Q: What surface does this minibinder cover on its target, the YgjP-like metallopeptidase domain-containing protein from Gleimia?

Target: MVDFTLYPSPPVFLRTPVFLRAQPAWWVAGSLVTVADLSTYANQPILFRGRNFKLTADTLYLRDVETLSEEAMQRALGQILKARINAMLPMLNDRFEAEPARISIKRMKTRWGSCRPDRRTLSINLHLVHLADELLEYVLVHEYAHFFARGHGRDFYQLMDQHCPDWKQRRKLLNAAVKG

Starting binder: SYAEQQFKSVQKVVKKLGDDYEIAVELAEQLIKQAKENNSKEAKKFIRLLKKLRKELKAKLKKQNQ

This is the structural model for those sequences.
């Protein structure tokens, strides 16, 4: 059941790289970060890491930045989003006393996420990688709630009130991110 | 606000650029151009903040070149 209206492009440069004389900057997790080669990483605190990236507060370190293809860029964004989702899963699984069997990250045209409760499968839009944690969490709570409420009736909103008390504010911010 | 949070991260990048005001102006201009693709209240607020920053950076660049 679709419960969001989405545009593929968030309202404030959350997708498109900024190029500063061959040094890109990206919107990741609601912040603008500069992009540097992974070989230049030293010992800054790491927020998220994977095989091919390290994300700090102000820098995204990527393997082979000088020859980075569009496909490798999209793969890195997917890995970053997956790492951020995985960091939230223990708390969400505990709160809902349920867990997804599978989470898929996809480019989605009309939704931020979807749930197949019969298979306990969540699909999460890749473009959420650009948005702040509170917006990502809101989408995840929304899709987890569909394990217990198939529509958007009273039972669904009671789950939202319980698990994300400020969900109305977060929805407002997310809607501003896509259409104004 | 969301626009103010995003703008704070832009300010951190500008600080990282130090006295490279030409590059900082280029950053502000690219962000303004990209934000204009969105008509939301938050995007308009972000653009206003960026234009103020650009004006300040251009003044610093002018002094630097004197």

A: It covers a largely hydrophobic patch formed by target strand residues V18, L20, W27 and L32 and helical F13, with charged R21 and D58 alongside. The binder has three helices, and the first two supply most contacts. All structures and outcomes here are computed predictions, and none is measured.

Q: With the starting design as the running best, what does A43P do?

A: It is predicted to leave binding about the same, so it is not kept. In helix 3, alanine has no steady target contact, whereas proline reaches target G180. Binder Q6 and Q34 also gain contacts, without evident benefit.

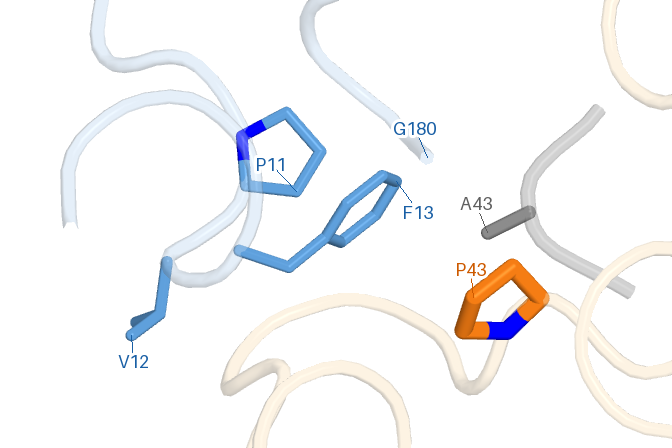
A43P near target P11, V12, F13 and G180, with the old side chain gray, the new one orange and target residues blue. Dashes in these pictures mark polar contacts in a single prediction; the text counts only contacts that most of the models share.

Q: How does L31F+E42D fare?

A: This mutant is predicted to diminish binding. In helix 2, phenylalanine adds target V18 and L32 to leucine's contact with W27, but binder F46 loses that tryptophan. In helix 3, the shorter aspartate lets go of target A176. Either mutation could be responsible.

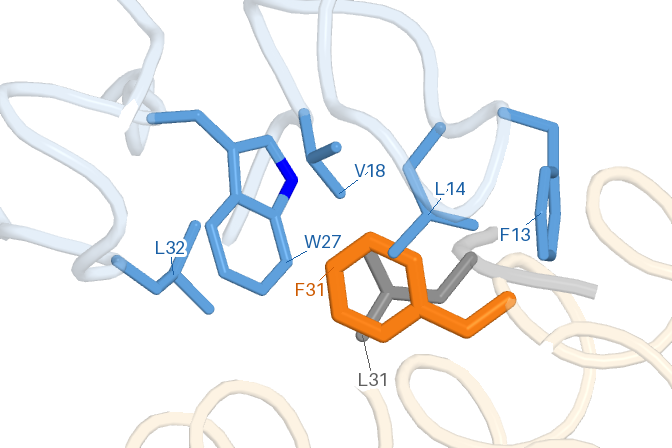
L31F beside target F13, L14, V18, W27 and L32.

Q: What about Q34W?

A: It is predicted to destabilize the complex. The helix 2 glutamine rests against target F13 and T16, while tryptophan retains only F13. The binder also shifts, suggesting that the bulky ring is hard to accommodate.

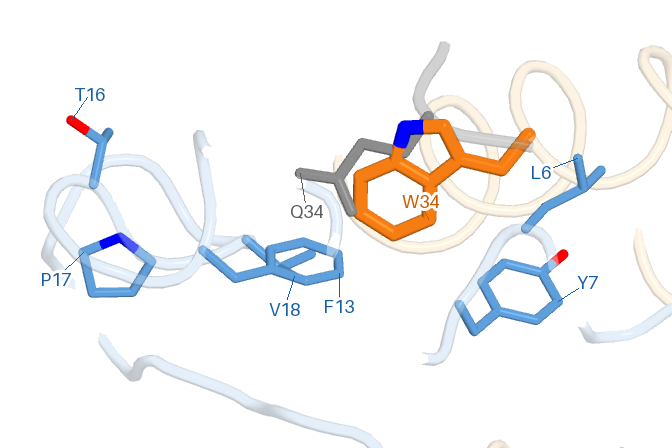
Q34W with target F13, T16, P17 and V18.

Q: And S9V+Q30R?

A: The pair is predicted to diminish binding greatly. Originally, S9 in helix 1 touches target S31 and hydrogen-bonds to the L32 backbone, while Q30 in helix 2 touches target V18 and bonds to the F19 backbone. The mutant cannot be placed confidently, so its contacts are unknown. Losing serine's hydroxyl or introducing a long, charged arginine might disrupt these bonds.

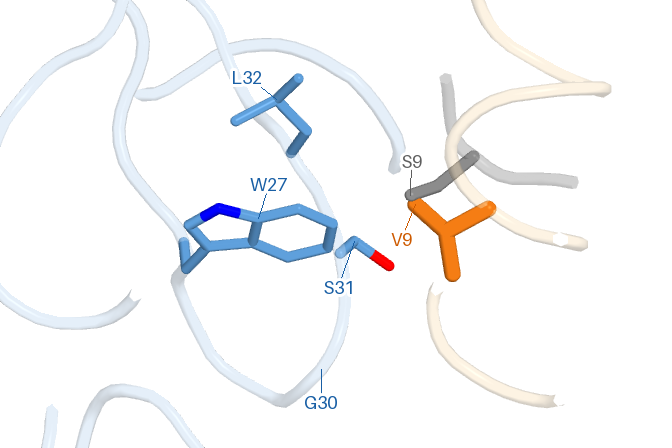
S9V near target W27, G30, S31 and L32.

Q: What happens with Q30M+E42Y?

A: This is predicted to destabilize the complex. Methionine lies against target F19 and L20 but gives up glutamine's V18 contact and backbone hydrogen bond. Tyrosine touches target A176, as glutamate does. The missing bond is a plausible cause, though the mutations are not separated.

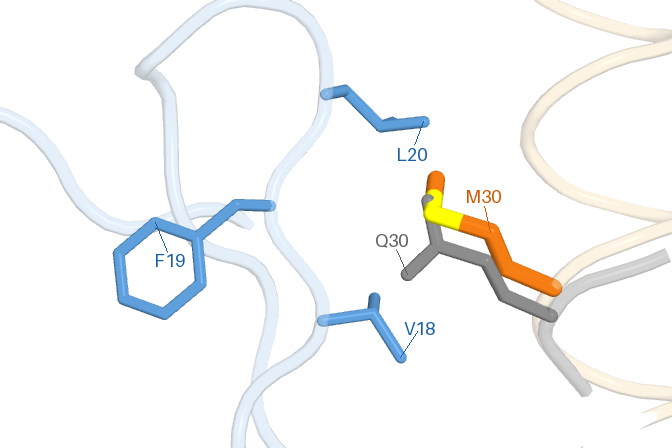
Q30M beside target V18, F19 and L20.

Q: How about L27M+E42D?

A: It is predicted to diminish binding. L27 in helix 2 spans target V18, L20 and L32, whereas methionine reaches only L20, and D42 merely grazes target A176. Branched leucine may fit these strands better, but the aspartate could also contribute.

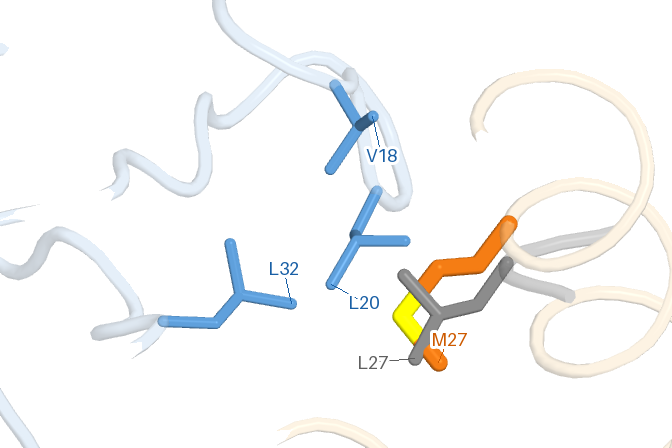
L27M with target V18, L20 and L32.

Q: What does V13F do in the binder?

A: It is predicted to boost binding and becomes the running best. Valine in helix 1 touches target L32 and T34; phenylalanine keeps both and adds L20, A25 and V33. The larger side chain probably buries hydrophobic surface beyond valine's reach, outweighing binder K16's lost hydrogen bond to target T59.

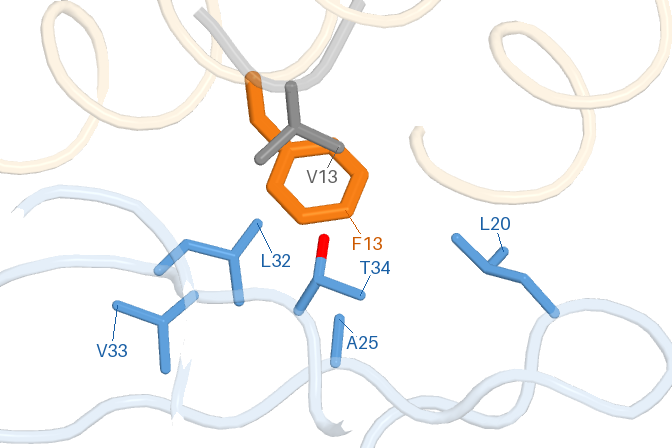
V13F among target L20, A25, L32, V33 and T34.

Q: And Q6L+I23L?

A: This is predicted to stabilize the complex, and both mutations carry forward. In helix 1, leucine extends glutamine's contact with target W27 to target F13 and L14, a nonpolar cluster that plausibly suits it. In helix 2, position 23 keeps target L20 and adds R21, whose salt bridges to binder E22 and E26 give way to one with D20. Neither mutation can be credited alone.

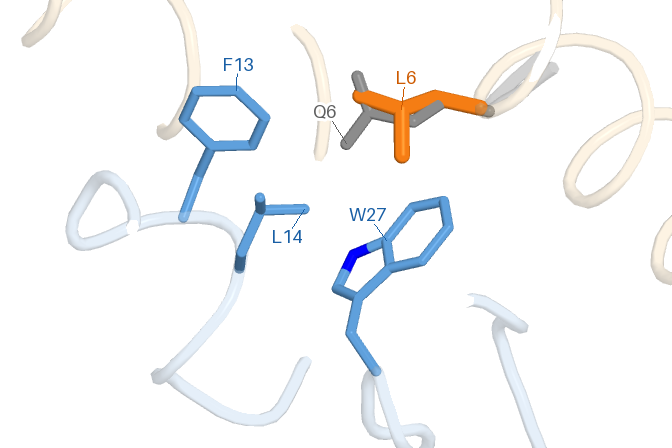
Q6L beside target F13, L14 and W27.

Q: What comes of Q5W+L6T?

A: The mutant is predicted to diminish binding. Position 5 in helix 1 trades target L173 for A132. Threonine keeps target W27 but loses F13 and L14, which fits the idea that position 6 benefits from a sizeable nonpolar side chain, although the tryptophan may matter too.

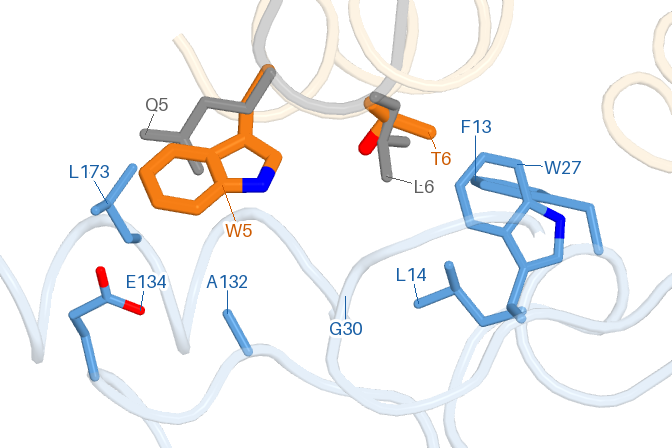
Q5W+L6T near target F13, L14, W27, A132 and L173.

Q: How does Q5E+N38S compare?

A: Predicted binding is about level, and the running best stands. Glutamate loses Q5's contact with target L173. In a binder loop, N38 meets target P11, F13 and G180, while serine only brushes K179 and G180. The contacts do not explain why these losses cost so little.

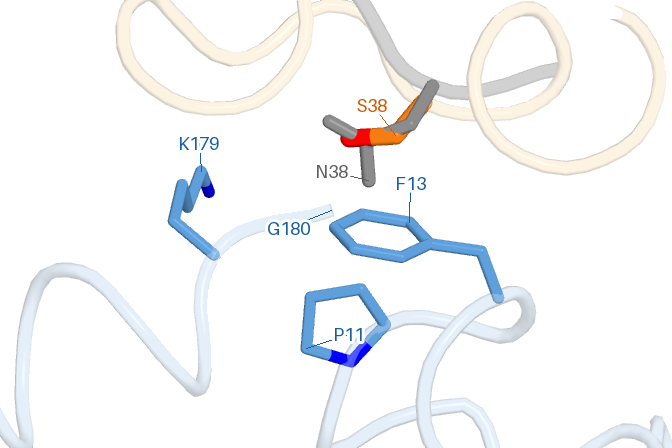
N38S with target P11, F13, K179 and G180.

Q: What about E42D+A43R?

A: It is predicted to destabilize the complex. Alanine scarcely reaches target F13, whereas arginine lies against P11, F13 and G180 and bonds to the K179 backbone. However, binder N38 loses target P11 and F13, binder A35 also loses that phenylalanine, and D42 hardly touches target A176. Arginine may displace its neighbors, but every mutant containing E42D fares worse, so the cause is ambiguous.

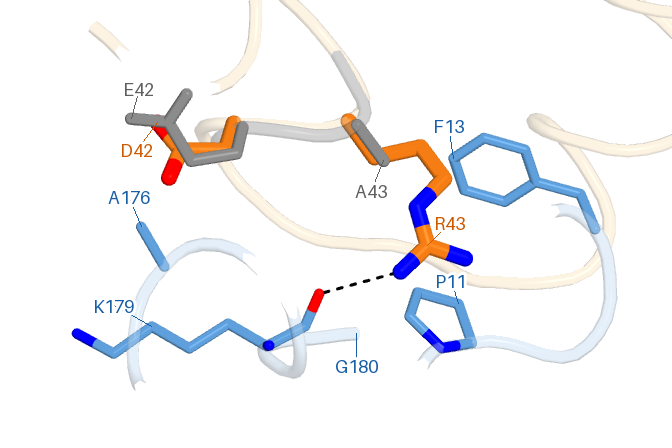
E42D+A43R near target P11, F13, A176, K179 and G180.

Q: How does S9A+L27E fare?

A: It is predicted to diminish binding sharply. Alanine still touches target W27 but lacks serine's hydrogen bond to the target L32 backbone. Glutamate keeps leucine's contact with target L20 but loses L32. Binder F13, D20 and L23 also lose contact with target V33, R21 and L20, respectively. A charge against these hydrophobic strands is probably costly, though the missing hydrogen bond may share the blame.

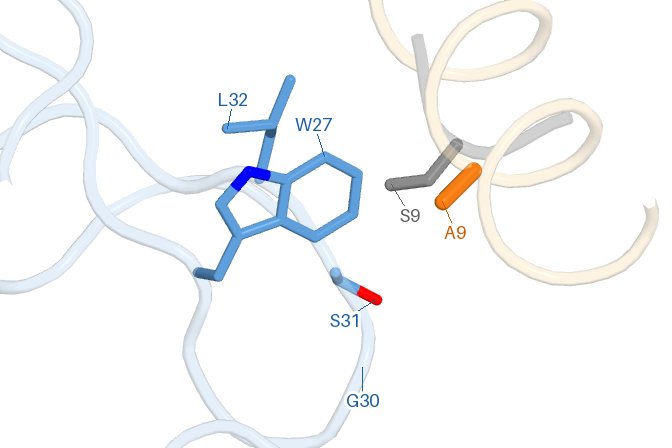
S9A near target W27, G30, S31 and L32.

Q: And N38W+S40G?

A: This pair is predicted to boost binding and joins the running best. Tryptophan retains asparagine's contacts with target P11, F13 and G180 and adds A177, including a backbone hydrogen bond. Glycine gives up serine's bond to the target K179 backbone. The broad ring may bridge these target segments while glycine lets the loop adjust, though their contributions are not isolated.

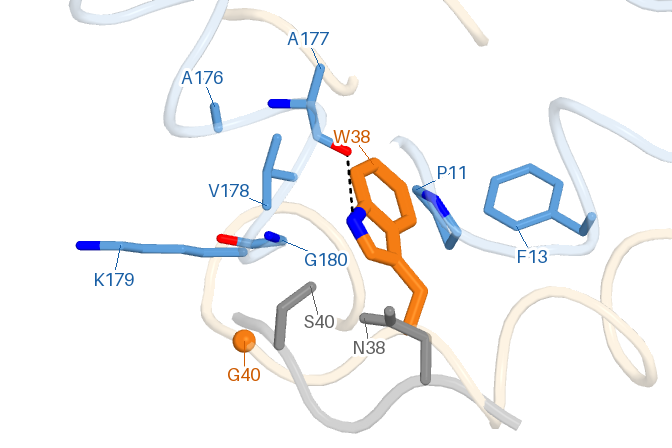
N38W+S40G with target P11, F13 and A176 through G180.

Q: What does E42Q+F46Y do?

A: It is predicted to leave stability essentially unchanged and is set aside. In helix 3, position 42 still touches target G180, and position 46 still meets target F13. Removing the charge and adding a hydroxyl seem tolerated together.

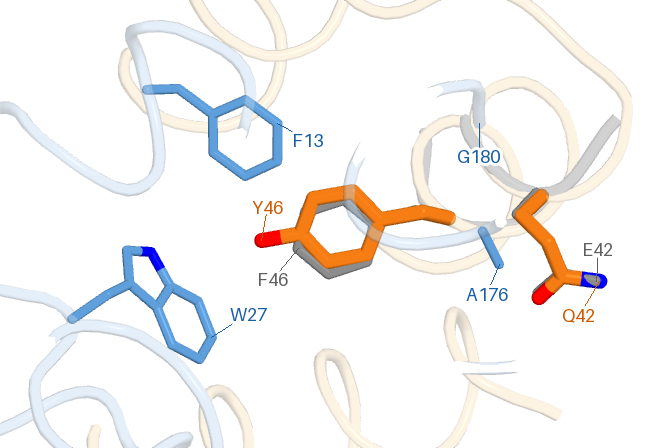
E42Q+F46Y near target F13, W27, A176 and G180.

Q: How about Y2F+K16R?

A: Predicted binding hardly moves, so neither helix 1 mutation is kept. Phenylalanine retains tyrosine's contacts with target L173, A176 and A177 and adds L14. Arginine stays against target D58 but exchanges lysine's salt bridge and hydrogen bonds at D58 and T34 for a bond to the L32 backbone. Gains and losses may cancel.

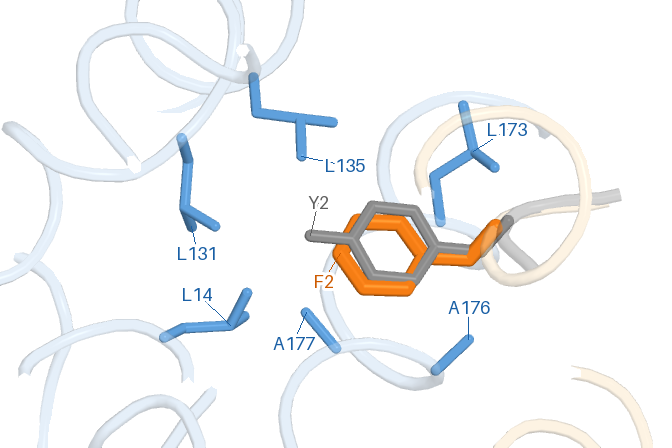
Y2F beside target L14, L131, L135, L173, A176 and A177.

Q: What happens with F13L+E42R?

A: Binding is predicted to stay about the same, leaving the running best in place. Leucine keeps target L20 and L32 but loses A25, V33 and T34, while arginine adds target A176 to the G180 contact. Reaching L20, which valine at position 13 does not, may be what matters, or arginine may offset a loss.

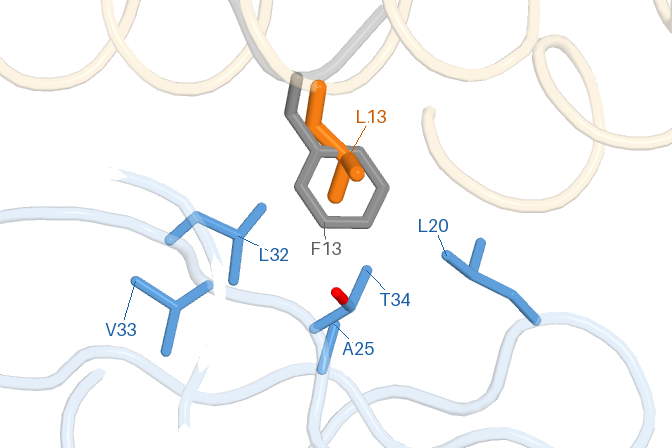
F13L among target L20, A25, L32, V33 and T34.

Q: Which design is best overall?

A: The one carrying Q6L+V13F+I23L+N38W+S40G, a combination predicted to boost binding greatly over the start, with a confidently modelled interface.

Final binder: SYAEQLFKSVQKFVKKLGDDYELAVELAEQLIKQAKEWNGKEAKKFIRLLKKLRKELKAKLKKQNQ

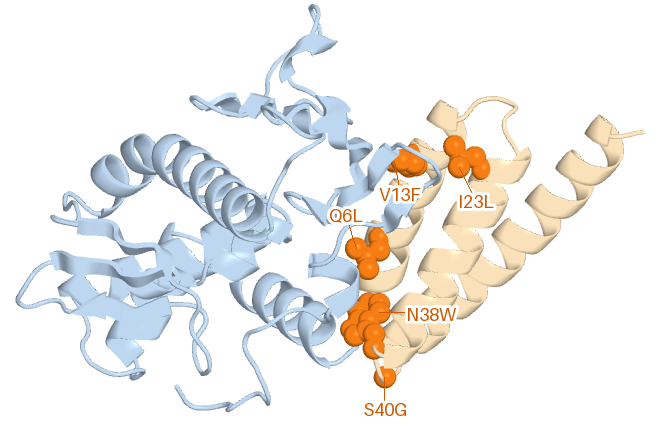
The final complex, with the target pale blue, the binder pale orange and side chains that differ from the start as orange spheres.

Q: What does this target want from a binder?

A: The predictions favor broad hydrophobic coverage: a large nonpolar residue at binder position 13 against target L20 and L32, leucine at 6 by target L14 and W27, leucines at 23 and 27 around target L20, and tryptophan at 38, paired with glycine at 40, between target F13 and A177. Of the retained mutations, only V13F is assessed alone. The predictions also favor keeping polar S9 and Q30 on the binder to hydrogen-bond with the target's strand backbones.

They disfavor tryptophan at binder position 34 and, on evidence from paired mutations, methionine or especially glutamate at 27, threonine at 6 and aspartate at 42. Extra bulk appears unhelpful where neighbors lose their contacts in exchange.